Researcher: The target is a DUF465 domain-containing protein from a Candidatus Manganitrophaceae bacterium: MMTQDSNASTILREKNYRFRSLEASHLQLEETLEGFARRELLSPKEEIQKKTVQKEKLAAKDMMEEMLRRYQDTGEVNFK

The starting antibody Fv is: VH: EVQLQQSGAELVKPGASVKLSCTASGFGSAFPILHWVKQRPEKGLEWIGRIFLVIGKTKYDPKFQDKATITADTSSNTAYLQLSSLTSEDTAVYYCAGSTFGPIDYWGQGTTLTVSS VL: DIQMTQSPASLSASVGETVTITCRASGNIRYNLAWYQQKQGKSPQLLVYNADVLEDGVPSRFSGSGSGTQYSLKINSLQPEDFGSYYCQHNSFDTSTFGGGTKLEIK

Backbone model:
Amino acid sequence: MMTQDSNASTILREKNYRFRSLEASHLQLEETLEGFARRELLSPKEEIQKKTVQKEKLAAKDMMEEMLRRYQDTGEVNFK
Amino acid sequence: EVQLQQSGAELVKPGASVKLSCTASGFGSAFPILHWVKQRPEKGLEWIGRIFLVIGKTKYDPKFQDKATITADTSSNTAYLQLSSLTSEDTAVYYCAGSTFGPIDYWGQGTTLTVSS
Amino acid sequence: DIQMTQSPASLSASVGETVTITCRASGNIRYNLAWYQQKQGKSPQLLVYNADVLEDGVPSRFSGSGSGTQYSLKINSLQPEDFGSYYCQHNSFDTSTFGGGTKLEIK
């Protein structure tokens, strides 16, 4: 449920600094991607970097979603 | 398995510059945040700064902003620490240390820098 | 900018004793506190993260506690391998600060 997910995010953000670190990194990666999206042409090197940033952003999101799921299933806030 | 491999010991003269390296491997799909940490003989740990390797963004402790420059080569997962205008106070072991969005839980072996006339 | 004050700077203790090391932050760090052990000639090793979570493989005689600005590492029943230096660390995504360290020596 959206309310349960929102509450879980708030609890993890307050009590688990790995979750806070993932949120901060995800935001910076998203900002980097928005920079690429504002440009009409990217070099081949820049295209590779964009793909790498996209993969890292997805990995950060997947890690946060796993932490949320584990919190919702067990109530644990302290895990790696 | 995560590993941080640092470059070898350096002996340099005062006033020179030096560039130390740290290569990360074994992080899978997540790219590390690499930190540089100074430890003078019989002294504590001092955080110099860090780099978010995948995007090249750096942050520094203000004490080191005019002494240290952190760069990276993302194609080789290597971070560099350049120290300028060396003095005897720069004689120390320099660690690279890493995390993947959590506590710093990976440490290199350290690089000994000796600044001597 | 968060400053970390660690105490004591040095500590002598005997095997079997219980010791406590403290770390105070200049502002609320919301559990973002780690503890490291450094044995002479070695790199630091993570003991505790998120204030009170033991890293895998760390003996249960180690425990962390605290909140807000005040944090502690407790070592119950000291063993010979526990002597060395201990550091607290505050680590935000952007910056990091170590405490001044505690040298734990055998008495």

Where do they meet?

Modeller: On a mostly helical surface. VH lies against the target's Leu22, Ser25, Leu29, Thr32 and the stretch from Thr52 to Glu56. VL covers target residues from Glu14 to Gln28, including Tyr17, and reaches Asn78 in a loop. These structures and effects all come from prediction, and real binding may differ. Numbering is sequential along each chain; antibody residues are marked VH or VL, and the rest are the target's.

Researcher: What does VL p.Asp94Leu do, in CDR-L3?

Modeller: The variant is much less likely to bind, by the model, so the start remains the baseline. VL Asp94 only grazes Gln28, yet with leucine the antibody has no reliable placement. So faint a contact does not explain the loss.

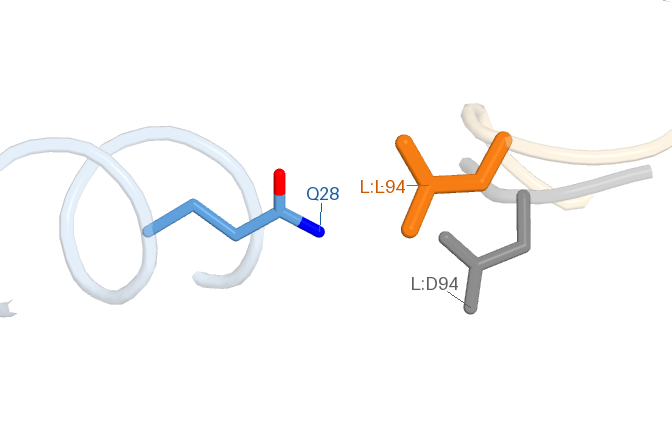
VL p.Asp94Leu near target Gln28, overlaid on the starting pose, with the old side chain gray, the new one orange and target residues blue. The close-ups each come from a single predicted structure, whose polar contacts are dashed; the discussion ignores those that don't recur across predictions.

Researcher: And next door, VL p.Phe93Tyr?

Modeller: Predicted affinity falls, and phenylalanine stays. Its ring rests on Ser21, Ala24, Ser25 and Gln28. Tyrosine keeps Ala24 and Gln28 but leaves the serines, while VH Ile55 picks up Gln28. The added hydroxyl finds no hydrogen bond and may displace the ring from the helix.

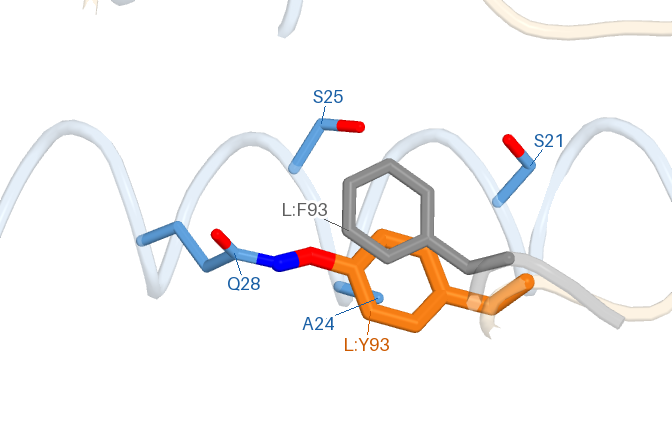
VL p.Phe93Tyr with target Ser21, Ala24, Ser25 and Gln28.

Researcher: What about VL p.Asn32Ser together with VL p.Val53Ala?

Modeller: The modelled interface improves greatly, and this becomes the baseline. Both side chains shrink yet keep their partners: VL Ser32, in CDR-L1, touches Tyr17, and VL Ala53, in CDR-L2, touches Asn78. VL Asn91 now meets Tyr17 too. Less bulk may let VL settle closer, though neither mutation can be credited alone.

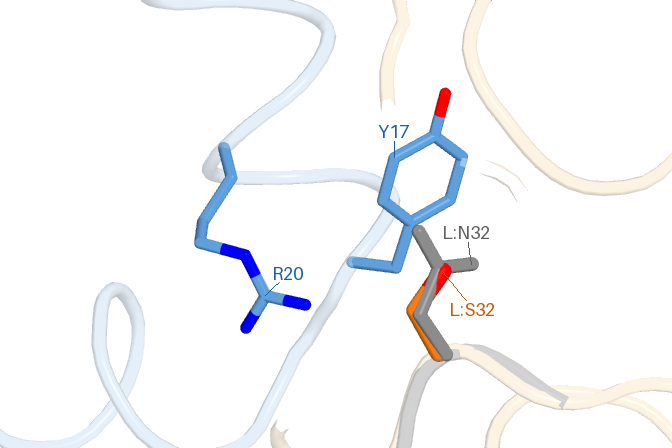
VL p.Asn32Ser with target Tyr17 and Arg20.

Researcher: Suppose we combine VH p.Gly102Phe, VL p.Ser32Thr and VL p.Phe93Ile.

Modeller: That is expected to reduce affinity sharply, so none is kept. VH Gly102, in CDR-H3, skims Tyr17, Arg18 and Ser21; phenylalanine there presses on Arg18 and Lys80. VL Thr32 still touches Tyr17. VL Ile93 holds Ala24 and Ser25 but loses Ser21, Gln28 and a backbone hydrogen bond to Tyr17. VH Pro103 gains Tyr17 as VL Asn91 loses it, and VH Phe101 loses its backbone bond to Arg18. Crowding around Tyr17 and loss of the VL ring are both plausible causes.

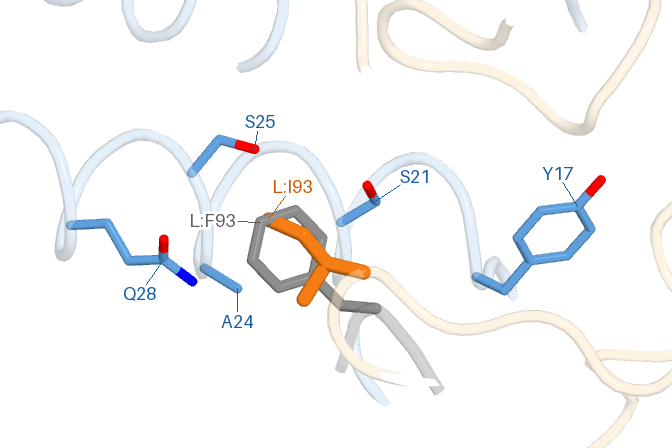
VL p.Phe93Ile with target Tyr17, Ser21, Ala24, Ser25 and Gln28.

Researcher: How does VH p.Phe31Tyr fare, in CDR-H1?

Modeller: Predicted affinity is essentially unchanged, as is the baseline. In the current baseline VH Phe31 only brushes Glu56. Tyrosine lies against Thr52 and Glu56, with a backbone hydrogen bond to the latter, but the added contact brings no evident benefit.

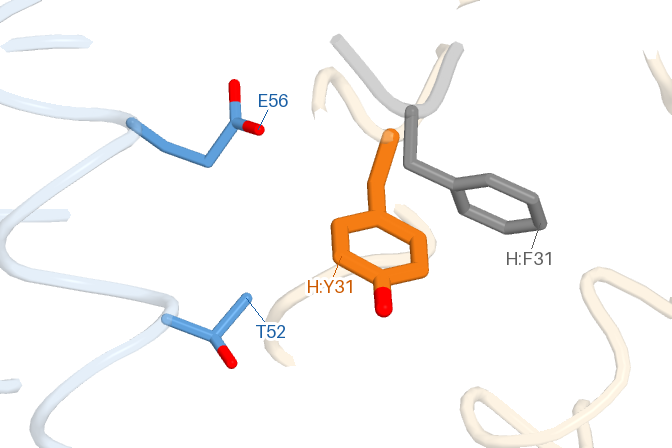
VH p.Phe31Tyr with target Thr52 and Glu56.

Researcher: And VH p.Ala30Ile with VL p.Arg30Leu?

Modeller: The modelled interface holds about level, and the pair is not adopted. VH Ile30 reaches Glu56 and Ala59, where alanine scarcely meets Glu56. VL Arg30 forms a salt bridge with Glu14 but also lies against the similarly charged Arg20. Leucine gives up both the attraction and the repulsion, keeping the packing and backbone bond with Arg20. Those effects may cancel, or the VH mutation may mask a cost.

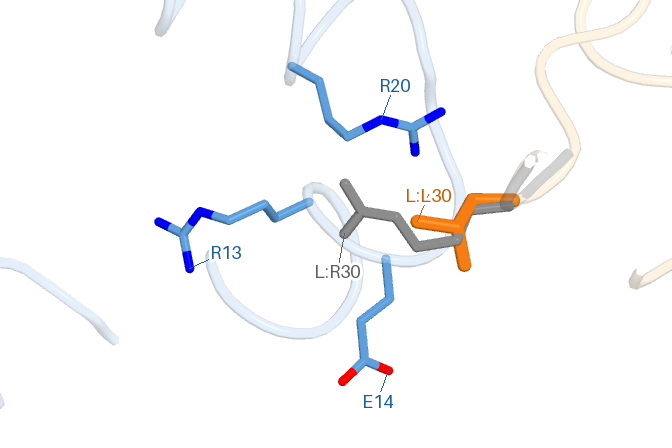
VL p.Arg30Leu with target Arg13, Glu14 and Arg20.

Researcher: What happens with VH p.Val54Gln, in CDR-H2?

Modeller: The model makes it less likely to bind, so valine stays. Glutamine retains the backbone bond to Gln49 and the contact with Thr52, and adds Glu56, while VL Phe93 slips off Ser21. A long, flexible polar side chain may fit less well here than a compact one, but the contacts give no clear cause.

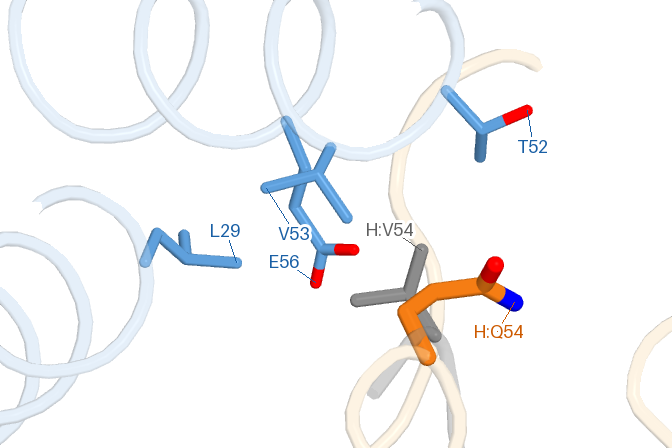
VH p.Val54Gln with target Leu29, Thr52, Val53 and Glu56.

Researcher: What about a charge on CDR-L3, VL p.Phe93Arg?

Modeller: The modelled interface deteriorates, and the baseline stands. Arginine touches Ala24 and Ser25 and hydrogen bonds to Gln28, but loses Ser21 and the backbone bond to Tyr17. VH Ile55 gains Gln28, and VH Phe101 shifts its backbone bond from Arg18 to Ser21. As with tyrosine, I infer that this patch of small residues suits a plain hydrophobic ring better.

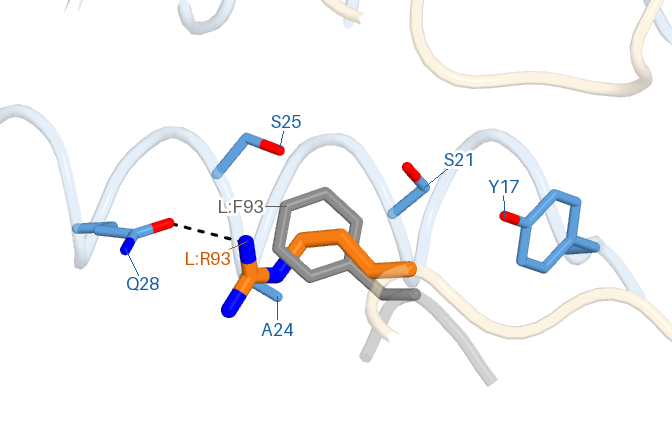
VL p.Phe93Arg with target Tyr17, Ser21, Ala24, Ser25 and Gln28.

Researcher: And reversing a charge, with VL p.Arg30Asp?

Modeller: Predicted affinity drops, so arginine remains. Aspartate keeps only the backbone bond to Arg20, forming no salt bridge with it and losing Glu14. VL Phe93 also leaves Ser21. Leucine preserves packing against Arg20 and aspartate does not, so that packing may matter; an acid near Glu14 could also be unfavorable.

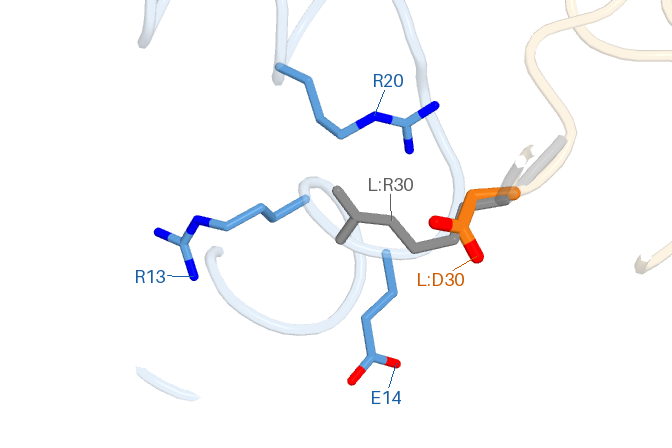
VL p.Arg30Asp with target Arg13, Glu14 and Arg20.

Researcher: What does VH p.Phe101Tyr do, in CDR-H3?

Modeller: It is expected to enhance affinity and joins the baseline. The ring still lies on Leu22 and Ser25, now also reaches Met63, and gains a hydrogen bond to Glu56. Its backbone bond moves from Arg18 to Ser21. Unlike at VL 93, the hydroxyl has a partner, which probably helps anchor the ring between the target's helices.

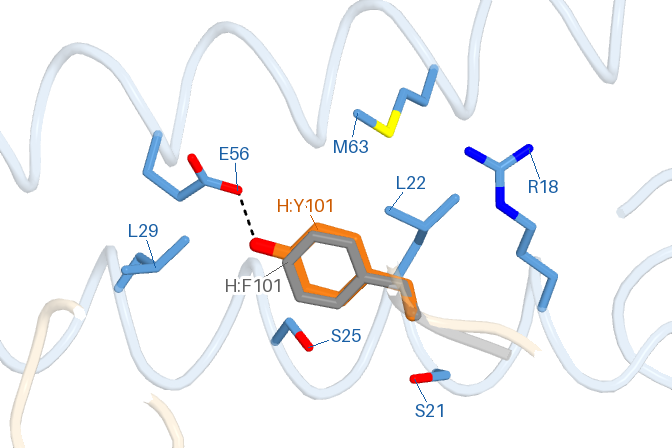
VH p.Phe101Tyr with target Arg18, Ser21, Leu22, Ser25, Leu29, Glu56 and Met63.

Researcher: And VL p.Asn91Leu, in CDR-L3?

Modeller: It is about as likely to bind as the baseline, by the model, and is not kept. Both side chains rest against Tyr17, so this contact seems to tolerate polar or hydrophobic residues of similar size.

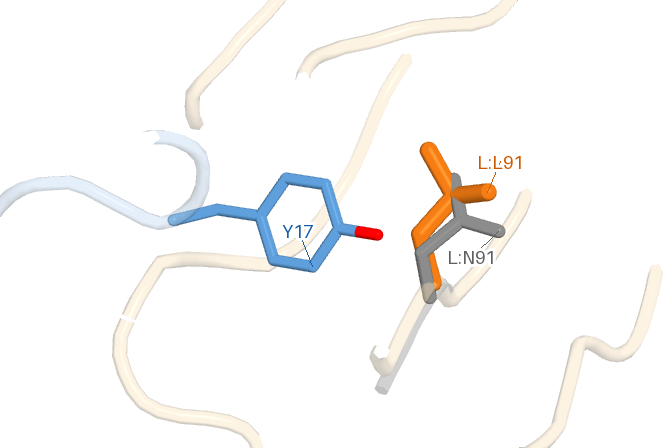
VL p.Asn91Leu with target Tyr17.

Researcher: How about VH p.Tyr101His plus VL p.Ser92Thr?

Modeller: Predicted affinity falls, and both are set aside. Histidine keeps only Leu22, losing Ser25, Met63 and the bonds to Ser21 and Glu56. VL Thr92 preserves serine's backbone bond to Tyr17. Although VH Phe31 gains Thr52, VH Thr100 loses its backbone bond to Arg18, VL Tyr49 leaves Phe79, and VL Phe93 leaves Ser21. The shorter ring is the likelier cause, but it is not isolated.

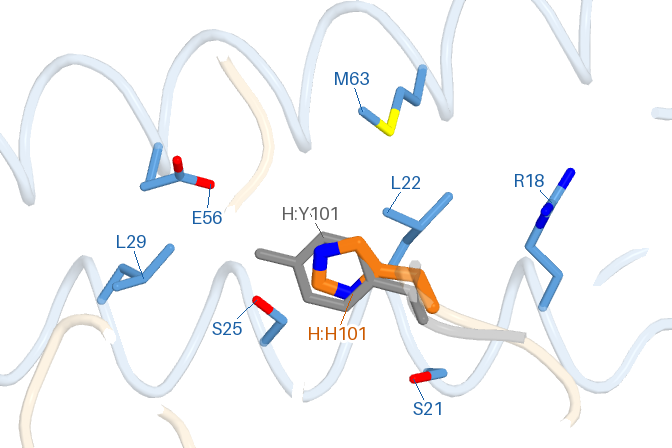
VH p.Tyr101His with target Arg18, Ser21, Leu22, Ser25, Leu29, Glu56 and Met63.

Researcher: What follows from VL p.Ser32Ile?

Modeller: The modelled interface deteriorates, so serine stays. Isoleucine adds Arg20 to the Tyr17 contact, and VH Asp105 gains Lys80. However, VL Arg30 stops packing against Glu14 and Arg20, and VL Asn50 loses its bond to the Lys15 backbone. The branched side chain may push its neighbors away, consistent with a preference for something small here.

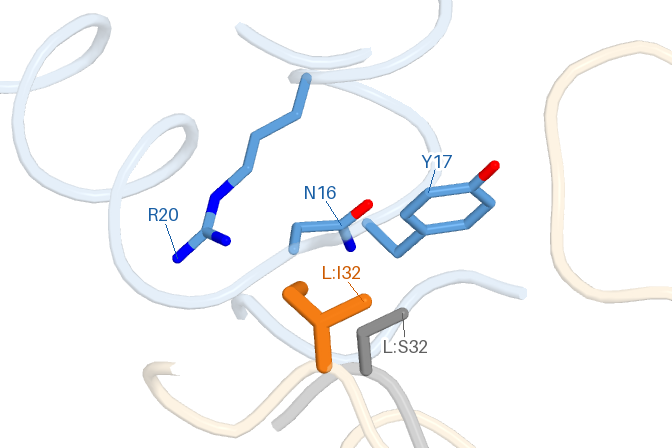
VL p.Ser32Ile with target Asn16, Tyr17 and Arg20.

Researcher: What about VH p.Val54Pro, VH p.Thr100Asp and VL p.Asp94Pro together?

Modeller: Predicted affinity rises, and all three enter the baseline. VH Asp100 keeps threonine's backbone bond to Arg18, adds a salt bridge to it, and touches Met63. VH Pro54 retains the Glu56 contact that valine makes in the baseline, but gives up Gln49 and Thr52. VL 94 has no lasting target contact either way. VL Ser92 loses its bond to Tyr17, and VL Phe93 leaves Ser21 and Ser25. The charge pairing could outweigh those losses, and the prolines might stiffen their loops, but the contributions cannot be separated.

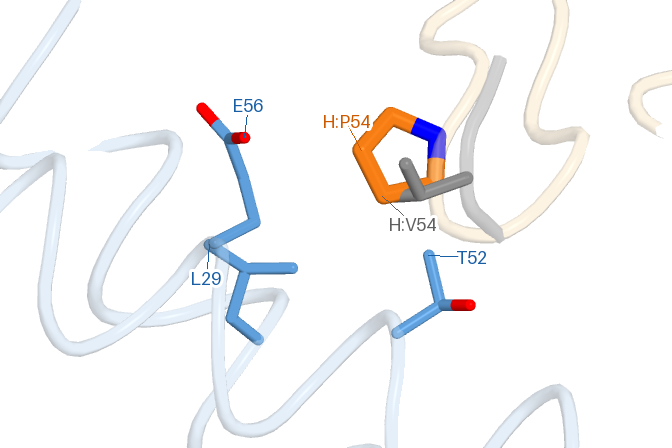
VH p.Val54Pro with target Leu29, Thr52 and Glu56.

Researcher: And VH p.Tyr101Thr with VL p.Arg30Gly and VL p.Tyr49Glu?

Modeller: By the model, this variant is far less likely to bind, and the baseline holds. No dependable pose emerges, so only the old contacts can be described. VH Tyr101 spans Leu22 to Met63, VL Arg30 engages Arg13, Glu14 and Arg20, and the framework residue VL Tyr49 rests on Phe79 and Lys80. Removing these large side chains together plausibly leaves too little to hold the target.

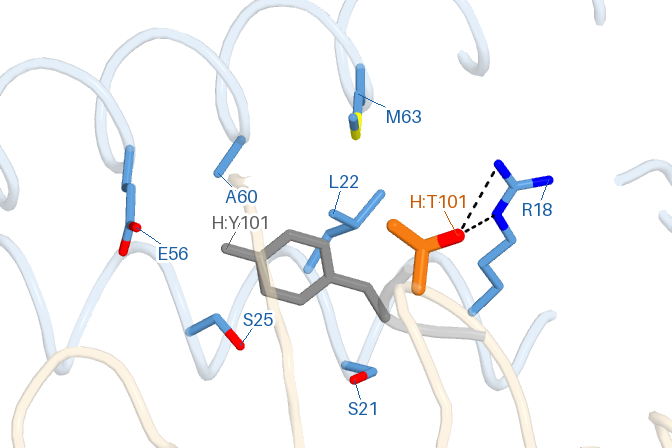
VH p.Tyr101Thr with target Arg18, Ser21, Leu22, Ser25, Glu56, Ala60 and Met63.

Researcher: What does VH p.Tyr101Val do alone?

Modeller: It is expected to reduce affinity greatly, so tyrosine stays. Valine keeps Leu22 and the backbone bond to Ser21, but no longer reaches Ser25, Glu56 or Met63. VH Asp100 also loses its backbone bond to Arg18, and VL Tyr49 leaves Phe79. Hydrophobicity alone appears insufficient without the ring's reach.

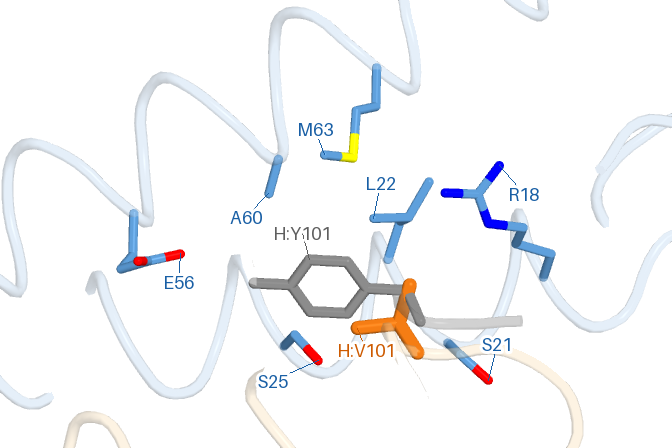
VH p.Tyr101Val with target Arg18, Ser21, Leu22, Ser25, Glu56, Ala60 and Met63.

Researcher: And VH p.Gly102Tyr with VH p.Pro103Lys?

Modeller: Predicted affinity falls steeply, and neither is kept. VH Tyr102 presses on Tyr17 and Arg18, which glycine only skims. VH Lys103 loses proline's contact with Lys80 and finds no stable replacement. VH Asp100 loses both its salt bridge and backbone bond to Arg18, and VH Tyr101 leaves Met63. Bulk at VH 102 or the loss of proline may distort CDR-H3.

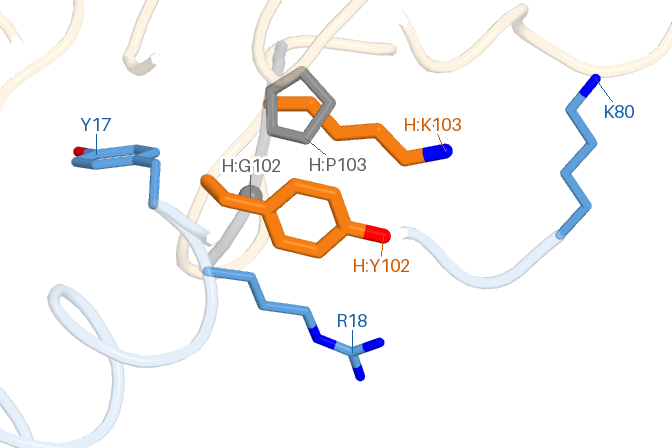
VH p.Gly102Tyr and VH p.Pro103Lys with target Tyr17, Arg18 and Lys80.

Researcher: Which design is best overall?

Modeller: The one carrying VH p.Val54Pro, p.Thr100Asp and p.Phe101Tyr, with VL p.Asn32Ser, p.Val53Ala and p.Asp94Pro. Its modelled interface is confidently placed and much improved over the start. Its sequence is: VH: EVQLQQSGAELVKPGASVKLSCTASGFGSAFPILHWVKQRPEKGLEWIGRIFLPIGKTKYDPKFQDKATITADTSSNTAYLQLSSLTSEDTAVYYCAGSDYGPIDYWGQGTTLTVSS VL: DIQMTQSPASLSASVGETVTITCRASGNIRYSLAWYQQKQGKSPQLLVYNADALEDGVPSRFSGSGSGTQYSLKINSLQPEDFGSYYCQHNSFPTSTFGGGTKLEIK

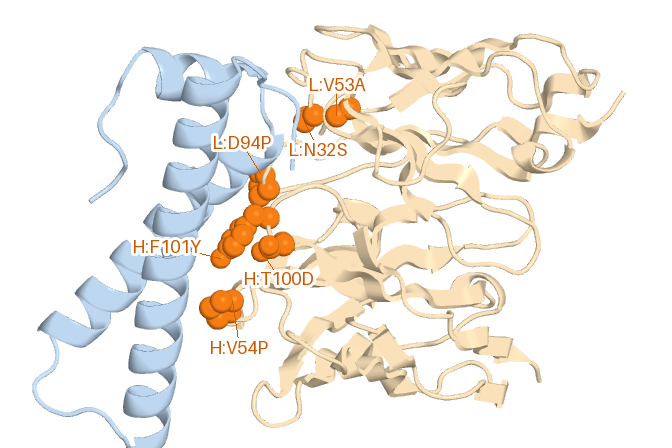
The final complex, with the target pale blue, the antibody pale orange and side chains that differ from the start as orange spheres.

Researcher: So what does this target want from a binder?

Modeller: The predictions favor a tyrosine at VH 101 that covers Leu22, Ser25 and Met63 and bonds to Glu56. They favor a plain phenylalanine at VL 93 beside Ala24, and a side chain at VL 30 long enough to lie along Arg20. Small residues at VL 32 and VL 53, facing Tyr17 and Asn78, are favored as a pair. An acid at VH 100 facing Arg18 is favored in company with prolines at VH 54 and VL 94. Around these, VH Phe52 and VH Ile55 cover Leu29 and Thr32, VL Asn50 and VL Asp52 bond to Asn78, and VH Asp105 and VL Glu55 pair with Lys80.

The predictions argue against shortening VH 101, enlarging VL 32, and placing aspartate at VL 30, glutamine at VH 54 or leucine at VL 94. Glycine looks safest at VH 102, although its aromatic replacements appear only alongside other mutations.